# Minibinder replacements against a DUF4178 domain-containing protein

The target is a DUF4178 domain-containing protein from Bacillales.

Target sequence: MGLFDIFFKKKEKKTVQPRRDVFSLQINDIVTYDLEDYLVIGKLGYSDSGYKWIAYHLKGDKKNIWLAVEQDDELELGIYERIPTQITDVKDRLDINGIRYYLEEHGFARITEVVGQAGAVVGQQVEYWDFESDDEEHYLSVEKWGSDLEISYGYPISLKEISWLAGS

Starting binder sequence: NEESEEESEEEQEEVRVARAILLRYMARLEAFGNPENIAFLAELREQMYKMNKKELLDQIVIVLEEIEEEREAAQ

All structures and binding effects described here are computed predictions, not experimental measurements.

## Design 1: Glu7→Tyr + Arg24→Asn + Leu64→Glu + Arg71→His

Predicted affinity decreases sharply, and no reliable pose emerges. In the parent sequence, Arg24 forms a salt bridge with target Asp37, Leu64 rests on target Leu39 and Asp61, and Arg71 hydrogen-bonds to the backbone of target Lys62. Glu7 only grazes the target. An acid at position 64 could repel target Asp61, but the effects of these replacements cannot be separated. The parent sequence stays.

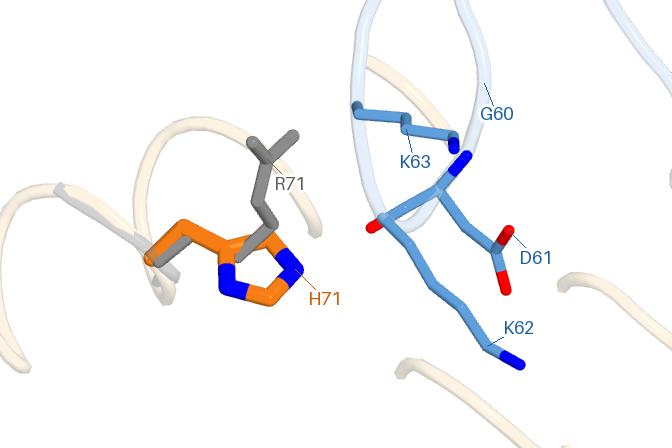
Arg71→His overlaid on the parent pose near target Asp61 and Lys62, with the old side chain gray, the new one orange and target residues blue. The close-ups each come from a single predicted structure, whose polar contacts are dashed; the text goes by what most predictions agree on, which may be fewer bonds.

## Design 2: Gln47→Asn + Leu64→His + Glu65→Gln + Arg71→Glu

This design is a poorer predicted binder and is set aside. His64 retains contact with target Leu39 but exchanges target Asp61 for Lys59. Glu71 gives up the backbone hydrogen bond and pairs with target Lys59, bringing its negative charge close to target Asp61. Asn47 and Gln65 make no lasting contact. The binder shifts, and its Tyr25 loses both target Asp37 and Asp61, which may outweigh the new salt bridge.

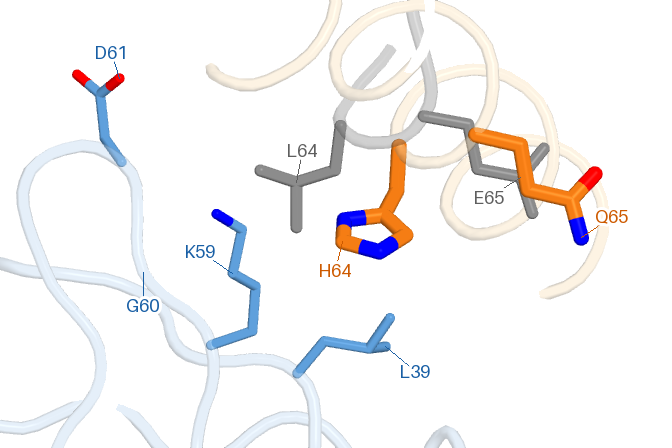
Leu64→His and Glu65→Gln beside target Leu39, Lys59 and Asp61.

## Design 3: Lys53→Ser + Leu64→Gln

A large decrease in predicted affinity follows, with no dependable pose. Binder Lys53, in helix 3, normally hydrogen-bonds to the backbone of target Ala166, which serine may be too short to reach. Gln64 puts a polar amide where leucine covered the hydrophobic target Leu39. Either change could be responsible, and neither is kept.

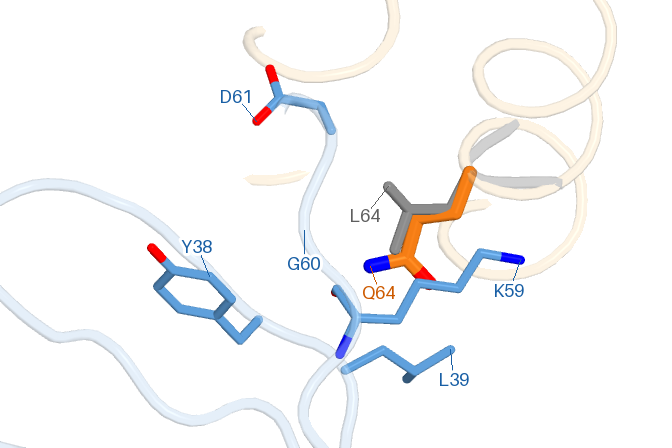
Leu64→Gln overlaid on the parent pose near target Leu39, Lys59 and Asp61.

## Design 4: Arg24→Met + Tyr25→Glu + Ile60→Leu + Glu65→Asn

The result is a much poorer predicted binder that cannot be placed with confidence. In helix 1 of the parent sequence, Tyr25 lies against target Asp37 and Asp61, so glutamate there plausibly introduces repulsion. Met24 also removes the charge that paired with target Asp37. Binder Ile60 and Glu65 had only marginal contacts. The parent sequence is retained.

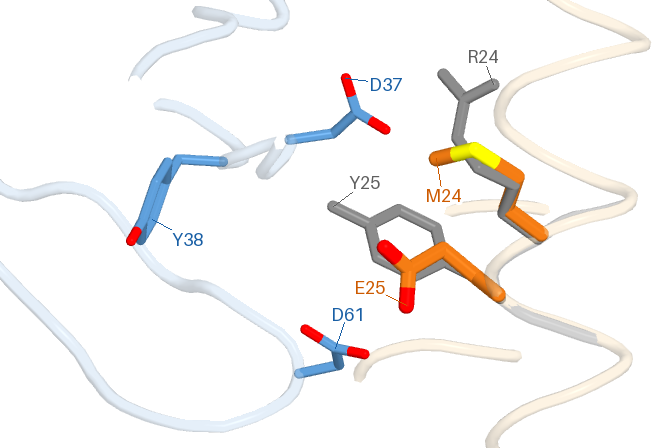
Tyr25→Glu and Arg24→Met overlaid on the parent pose beside target Asp37 and Asp61.

## Design 5: Glu7→Leu + Glu65→Asp

Predicted affinity is essentially unchanged. Asp65 forms a salt bridge with target Lys59, which Glu65 only brushed, while Leu7 makes no steady contact. Binder Glu10 also pairs with target Arg19. These added pairs bring no clear benefit, perhaps because surface charges are already well solvated by water. The replacements are not carried forward.

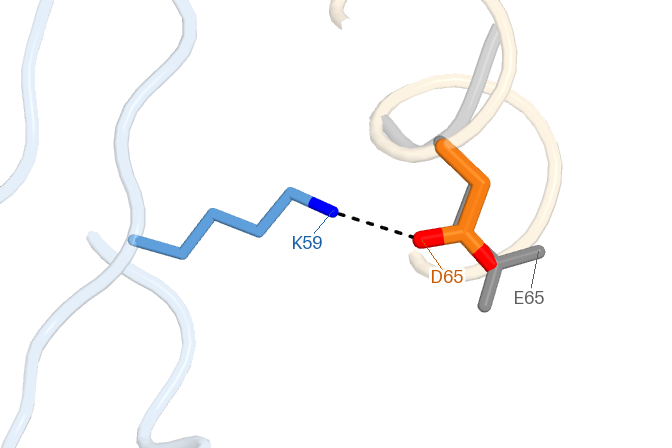
Glu65→Asp next to target Lys59.

## Design 6: Lys54→Leu + Glu68→Ala

Predicted affinity decreases greatly, leaving the pose uncertain and the parent sequence in place. Binder Glu68 lay along target Lys59 and formed a salt bridge with it, and alanine has neither the length nor the charge to do so. Since binder Lys54 had no steady target contact, position 68 is the likelier cause, though it is not tested alone.

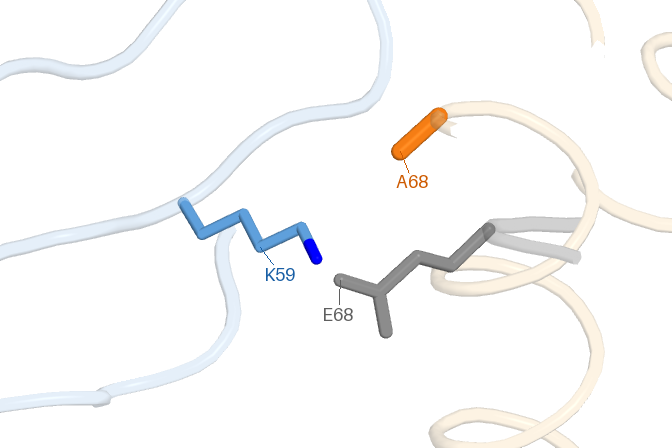
Glu68→Ala with target Lys59.

## Design 7: Arg24→Leu + Glu65→Val

This pair makes a far poorer predicted binder, without a credible pose, and is dropped. Leu24 cannot form the salt bridge with target Asp37 and offers that acid a nonpolar neighbor. Val65 removes a charge near target Lys59 and puts a β-branched residue, generally less suited to helices, in helix 3. Their contributions are unresolved.

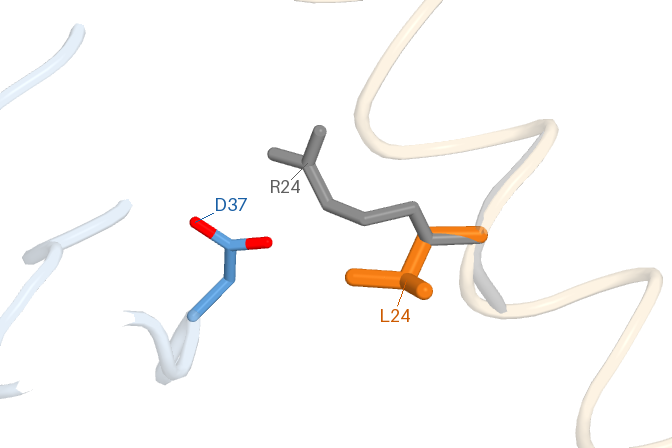
Arg24→Leu overlaid on the parent pose at target Asp37.

## Design 8: Glu11→Asp + Arg24→Gly

Predicted affinity holds about level, so the parent sequence stays. Binder position 11 has no steady contact with either side chain, and Gly24 loses the salt bridge to target Asp37. That bridge therefore appears dispensable. Its loss alone is unlikely to explain designs 1, 4 and 7, where the particular residue introduced or the accompanying replacements may matter more.

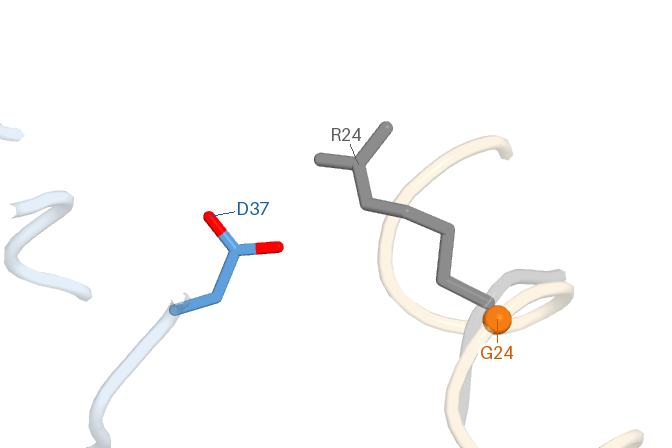
Arg24→Gly opposite target Asp37.

## Design 9: Tyr25→Phe + Arg28→Lys

Predicted affinity increases. Phe25 gives up the hydrogen bond to the backbone of target Asp37 but still lies against target Asp37 and Asp61, suggesting that the ring matters more than the hydroxyl. Lys28 keeps the salt bridge with target Asp61 and adds one with target Glu36, while remaining near the like-charged target Lys62. Binder Val17 gains contact with target Leu165, and binder Leu64 with target Lys59. The replacements share the credit, and this becomes the parent sequence.

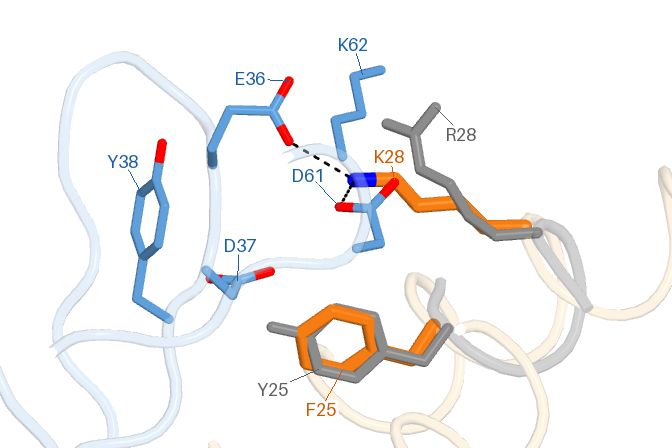
Arg28→Lys and Tyr25→Phe among target Glu36, Asp37, Asp61 and Lys62.

## Design 10: Val17→Gln + Leu57→Met

The design is a better predicted binder. In the parent sequence, Leu57 contacts target Gly167, whereas the longer, flexible Met57 reaches target Ile30 as well. Gln17 rests on target Leu165 as valine did. Fuller hydrophobic packing may explain the gain, although glutamine's greater helix preference could also help. Both replacements enter the parent sequence.

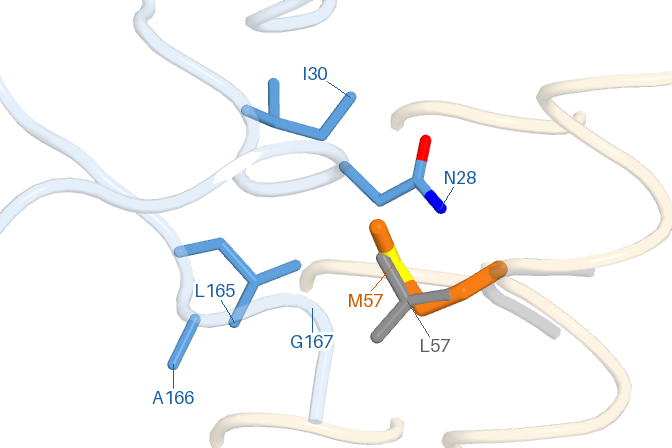
Leu57→Met near target Ile30, Leu165 and Gly167.

## Design 11: Glu10→Leu + Ile21→Leu + Phe25→Ala + Leu64→Tyr

Here predicted affinity decreases steeply. Leu10 loses the salt bridge with target Arg19, and Ala25 loses the ring's contacts with target Asp37 and Asp61. Leu21 keeps target Ile30 and Asp37 and adds Leu165. The bulkier Tyr64 hydrogen-bonds to the backbone of target Asp37 and touches target Leu39, Lys59 and Gly60, but leaves Asp61. The pose moves, and binder Lys53 loses its hydrogen bond to the backbone of target Ser168. The new contacts apparently fail to compensate, and the design is discarded.

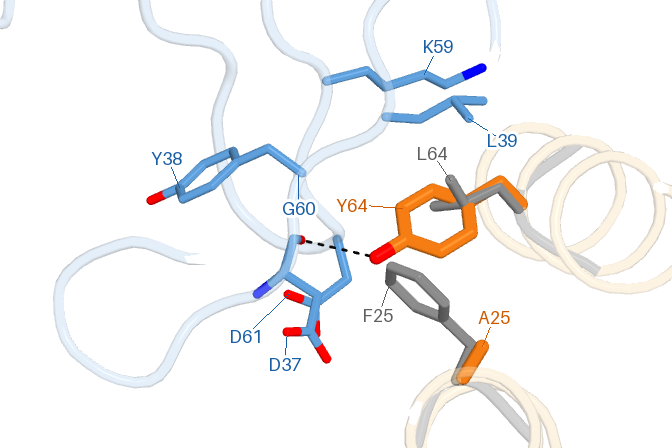
Leu64→Tyr and Phe25→Ala near target Asp37, Leu39, Lys59 and Asp61, with the parent binder overlaid on the new pose.

## Design 12: Lys28→His + Leu64→Tyr

These replacements give a much poorer predicted binder and are not adopted. His28 hydrogen-bonds to target Asp61 but forfeits the salt bridges to target Glu36 and Asp61. Tyr64 hydrogen-bonds to the backbone of target Lys59 and Gly60. The binder shifts again, separating its Gln17, Phe25 and Lys53 from target Leu165, Asp61 and Ser168, respectively. Tyr64 is common to this design and the last, hinting that its ring is too large for the parent pose.

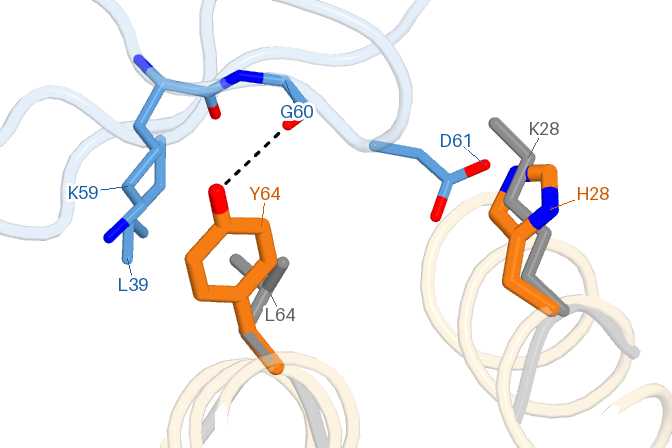
Leu64→Tyr and Lys28→His near target Leu39, Lys59, Gly60 and Asp61, with the parent binder overlaid on the new pose.

## Design 13: Ala18→Thr + Glu68→Leu

Predicted affinity decreases, and the parent sequence stands. Thr18 skims target Leu165 just as alanine did. Leu68 loses the salt bridge with target Lys59 and leans on target Asp61 instead. Together with design 6, this suggests that position 68 benefits from a negative charge.

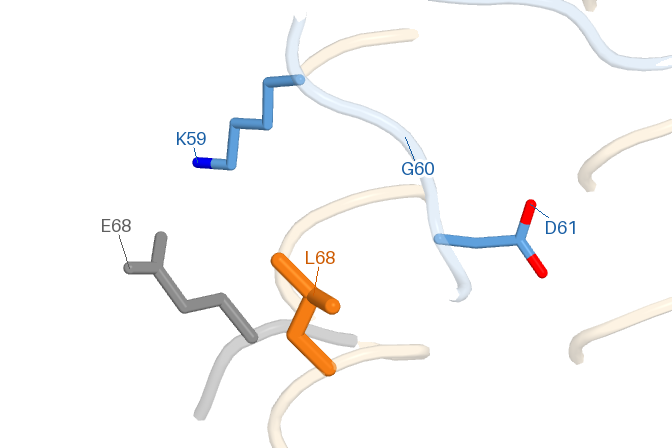
Glu68→Leu beside target Lys59 and Asp61.

## Design 14: Glu7→Leu + Lys28→Arg + Gln59→His + Glu65→Asp

This combination is a better predicted binder and becomes the parent sequence. The restored Arg28 pairs with target Asp61, losing target Glu36 but no longer sitting close to target Lys62. Asp65 bridges to target Lys59, while Leu7 and His59 have no steady contacts. Binder Glu14 gains a salt bridge with target Arg19, though binder Lys53 also nears that positive charge and binder Arg71 loses contact with target Asp61. Leu7 and Asp65 together were neutral in design 5, on an earlier parent sequence, so the contacts do not single out a cause.

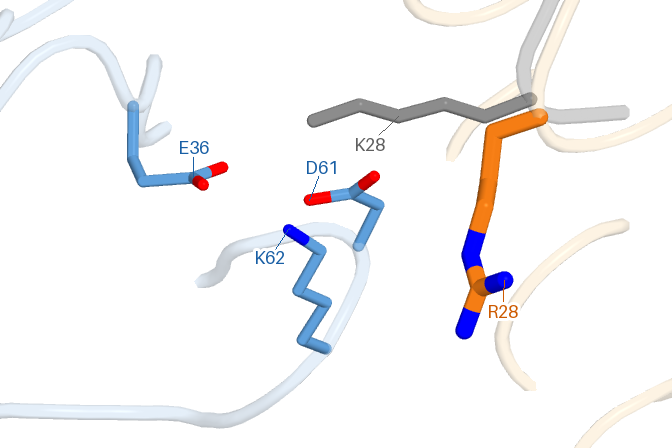
Lys28→Arg with target Glu36, Asp61 and Lys62.

## Design 15: Lys53→Tyr + Met57→Asp + Leu64→Tyr + Asp65→Gln

Predicted affinity decreases drastically, and no convincing pose remains. In the parent sequence, Lys53 hydrogen-bonds to the backbone of target Ala166 and Ser168, Met57 covers target Ile30 and Gly167, and Asp65 pairs with target Lys59. The design alters all of these, putting a charge at a hydrophobic contact and again enlarging binder Leu64. Any of them could contribute, and none is kept.

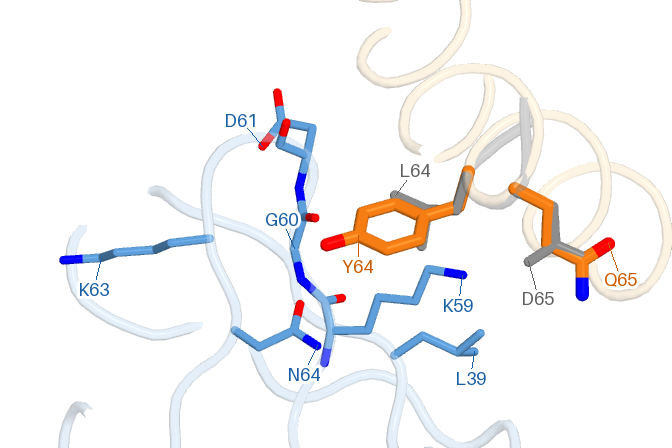
Leu64→Tyr and Asp65→Gln overlaid on the parent pose near target Leu39, Lys59 and Asp61.

## What the predictions favor

Design 14 is the best overall, a far better predicted binder than the start, with a confidently modelled interface. It carries Glu7→Leu + Val17→Gln + Tyr25→Phe + Leu57→Met + Gln59→His + Glu65→Asp.

Final binder sequence: NEESEELSEEEQEEVRQARAILLRFMARLEAFGNPENIAFLAELREQMYKMNKKELMDHIVIVLDEIEEEREAAQ

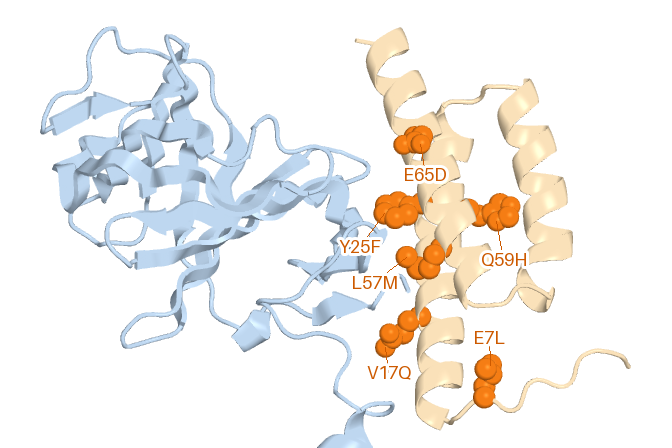
The final complex, with the target pale blue, the binder pale orange and side chains that differ from the start as orange spheres.

The predictions favor a nonpolar center formed by binder helices 1 and 3. Binder Ile21 and Met57 cover target Ile30, binder Val61 and Leu64 cover target Leu39, and the ring of binder Phe25 lies against target Asp37 and Asp61. Binder Glu14 and Gln17 rest on target Leu165.

Around this center, they favor complementary charges: arginine or lysine at binder position 28 for target Asp61, and glutamate at 68, accompanied by aspartate at 65, for target Lys59. Binder Lys53 and Arg71 supply long hydrogen-bond donors for the target's loop backbone. The salt bridge from binder Arg24 appears optional.

The changes to avoid are polar, charged or bulky residues at binder position 64, loss of the ring at 25, an acid at 57 and loss of the acid at 68. Each is tested only alongside other replacements, so these cautions remain inferences. Extra hydrogen bonds or salt bridges bring no predicted gain in these designs when the binder shifts and gives up existing contacts.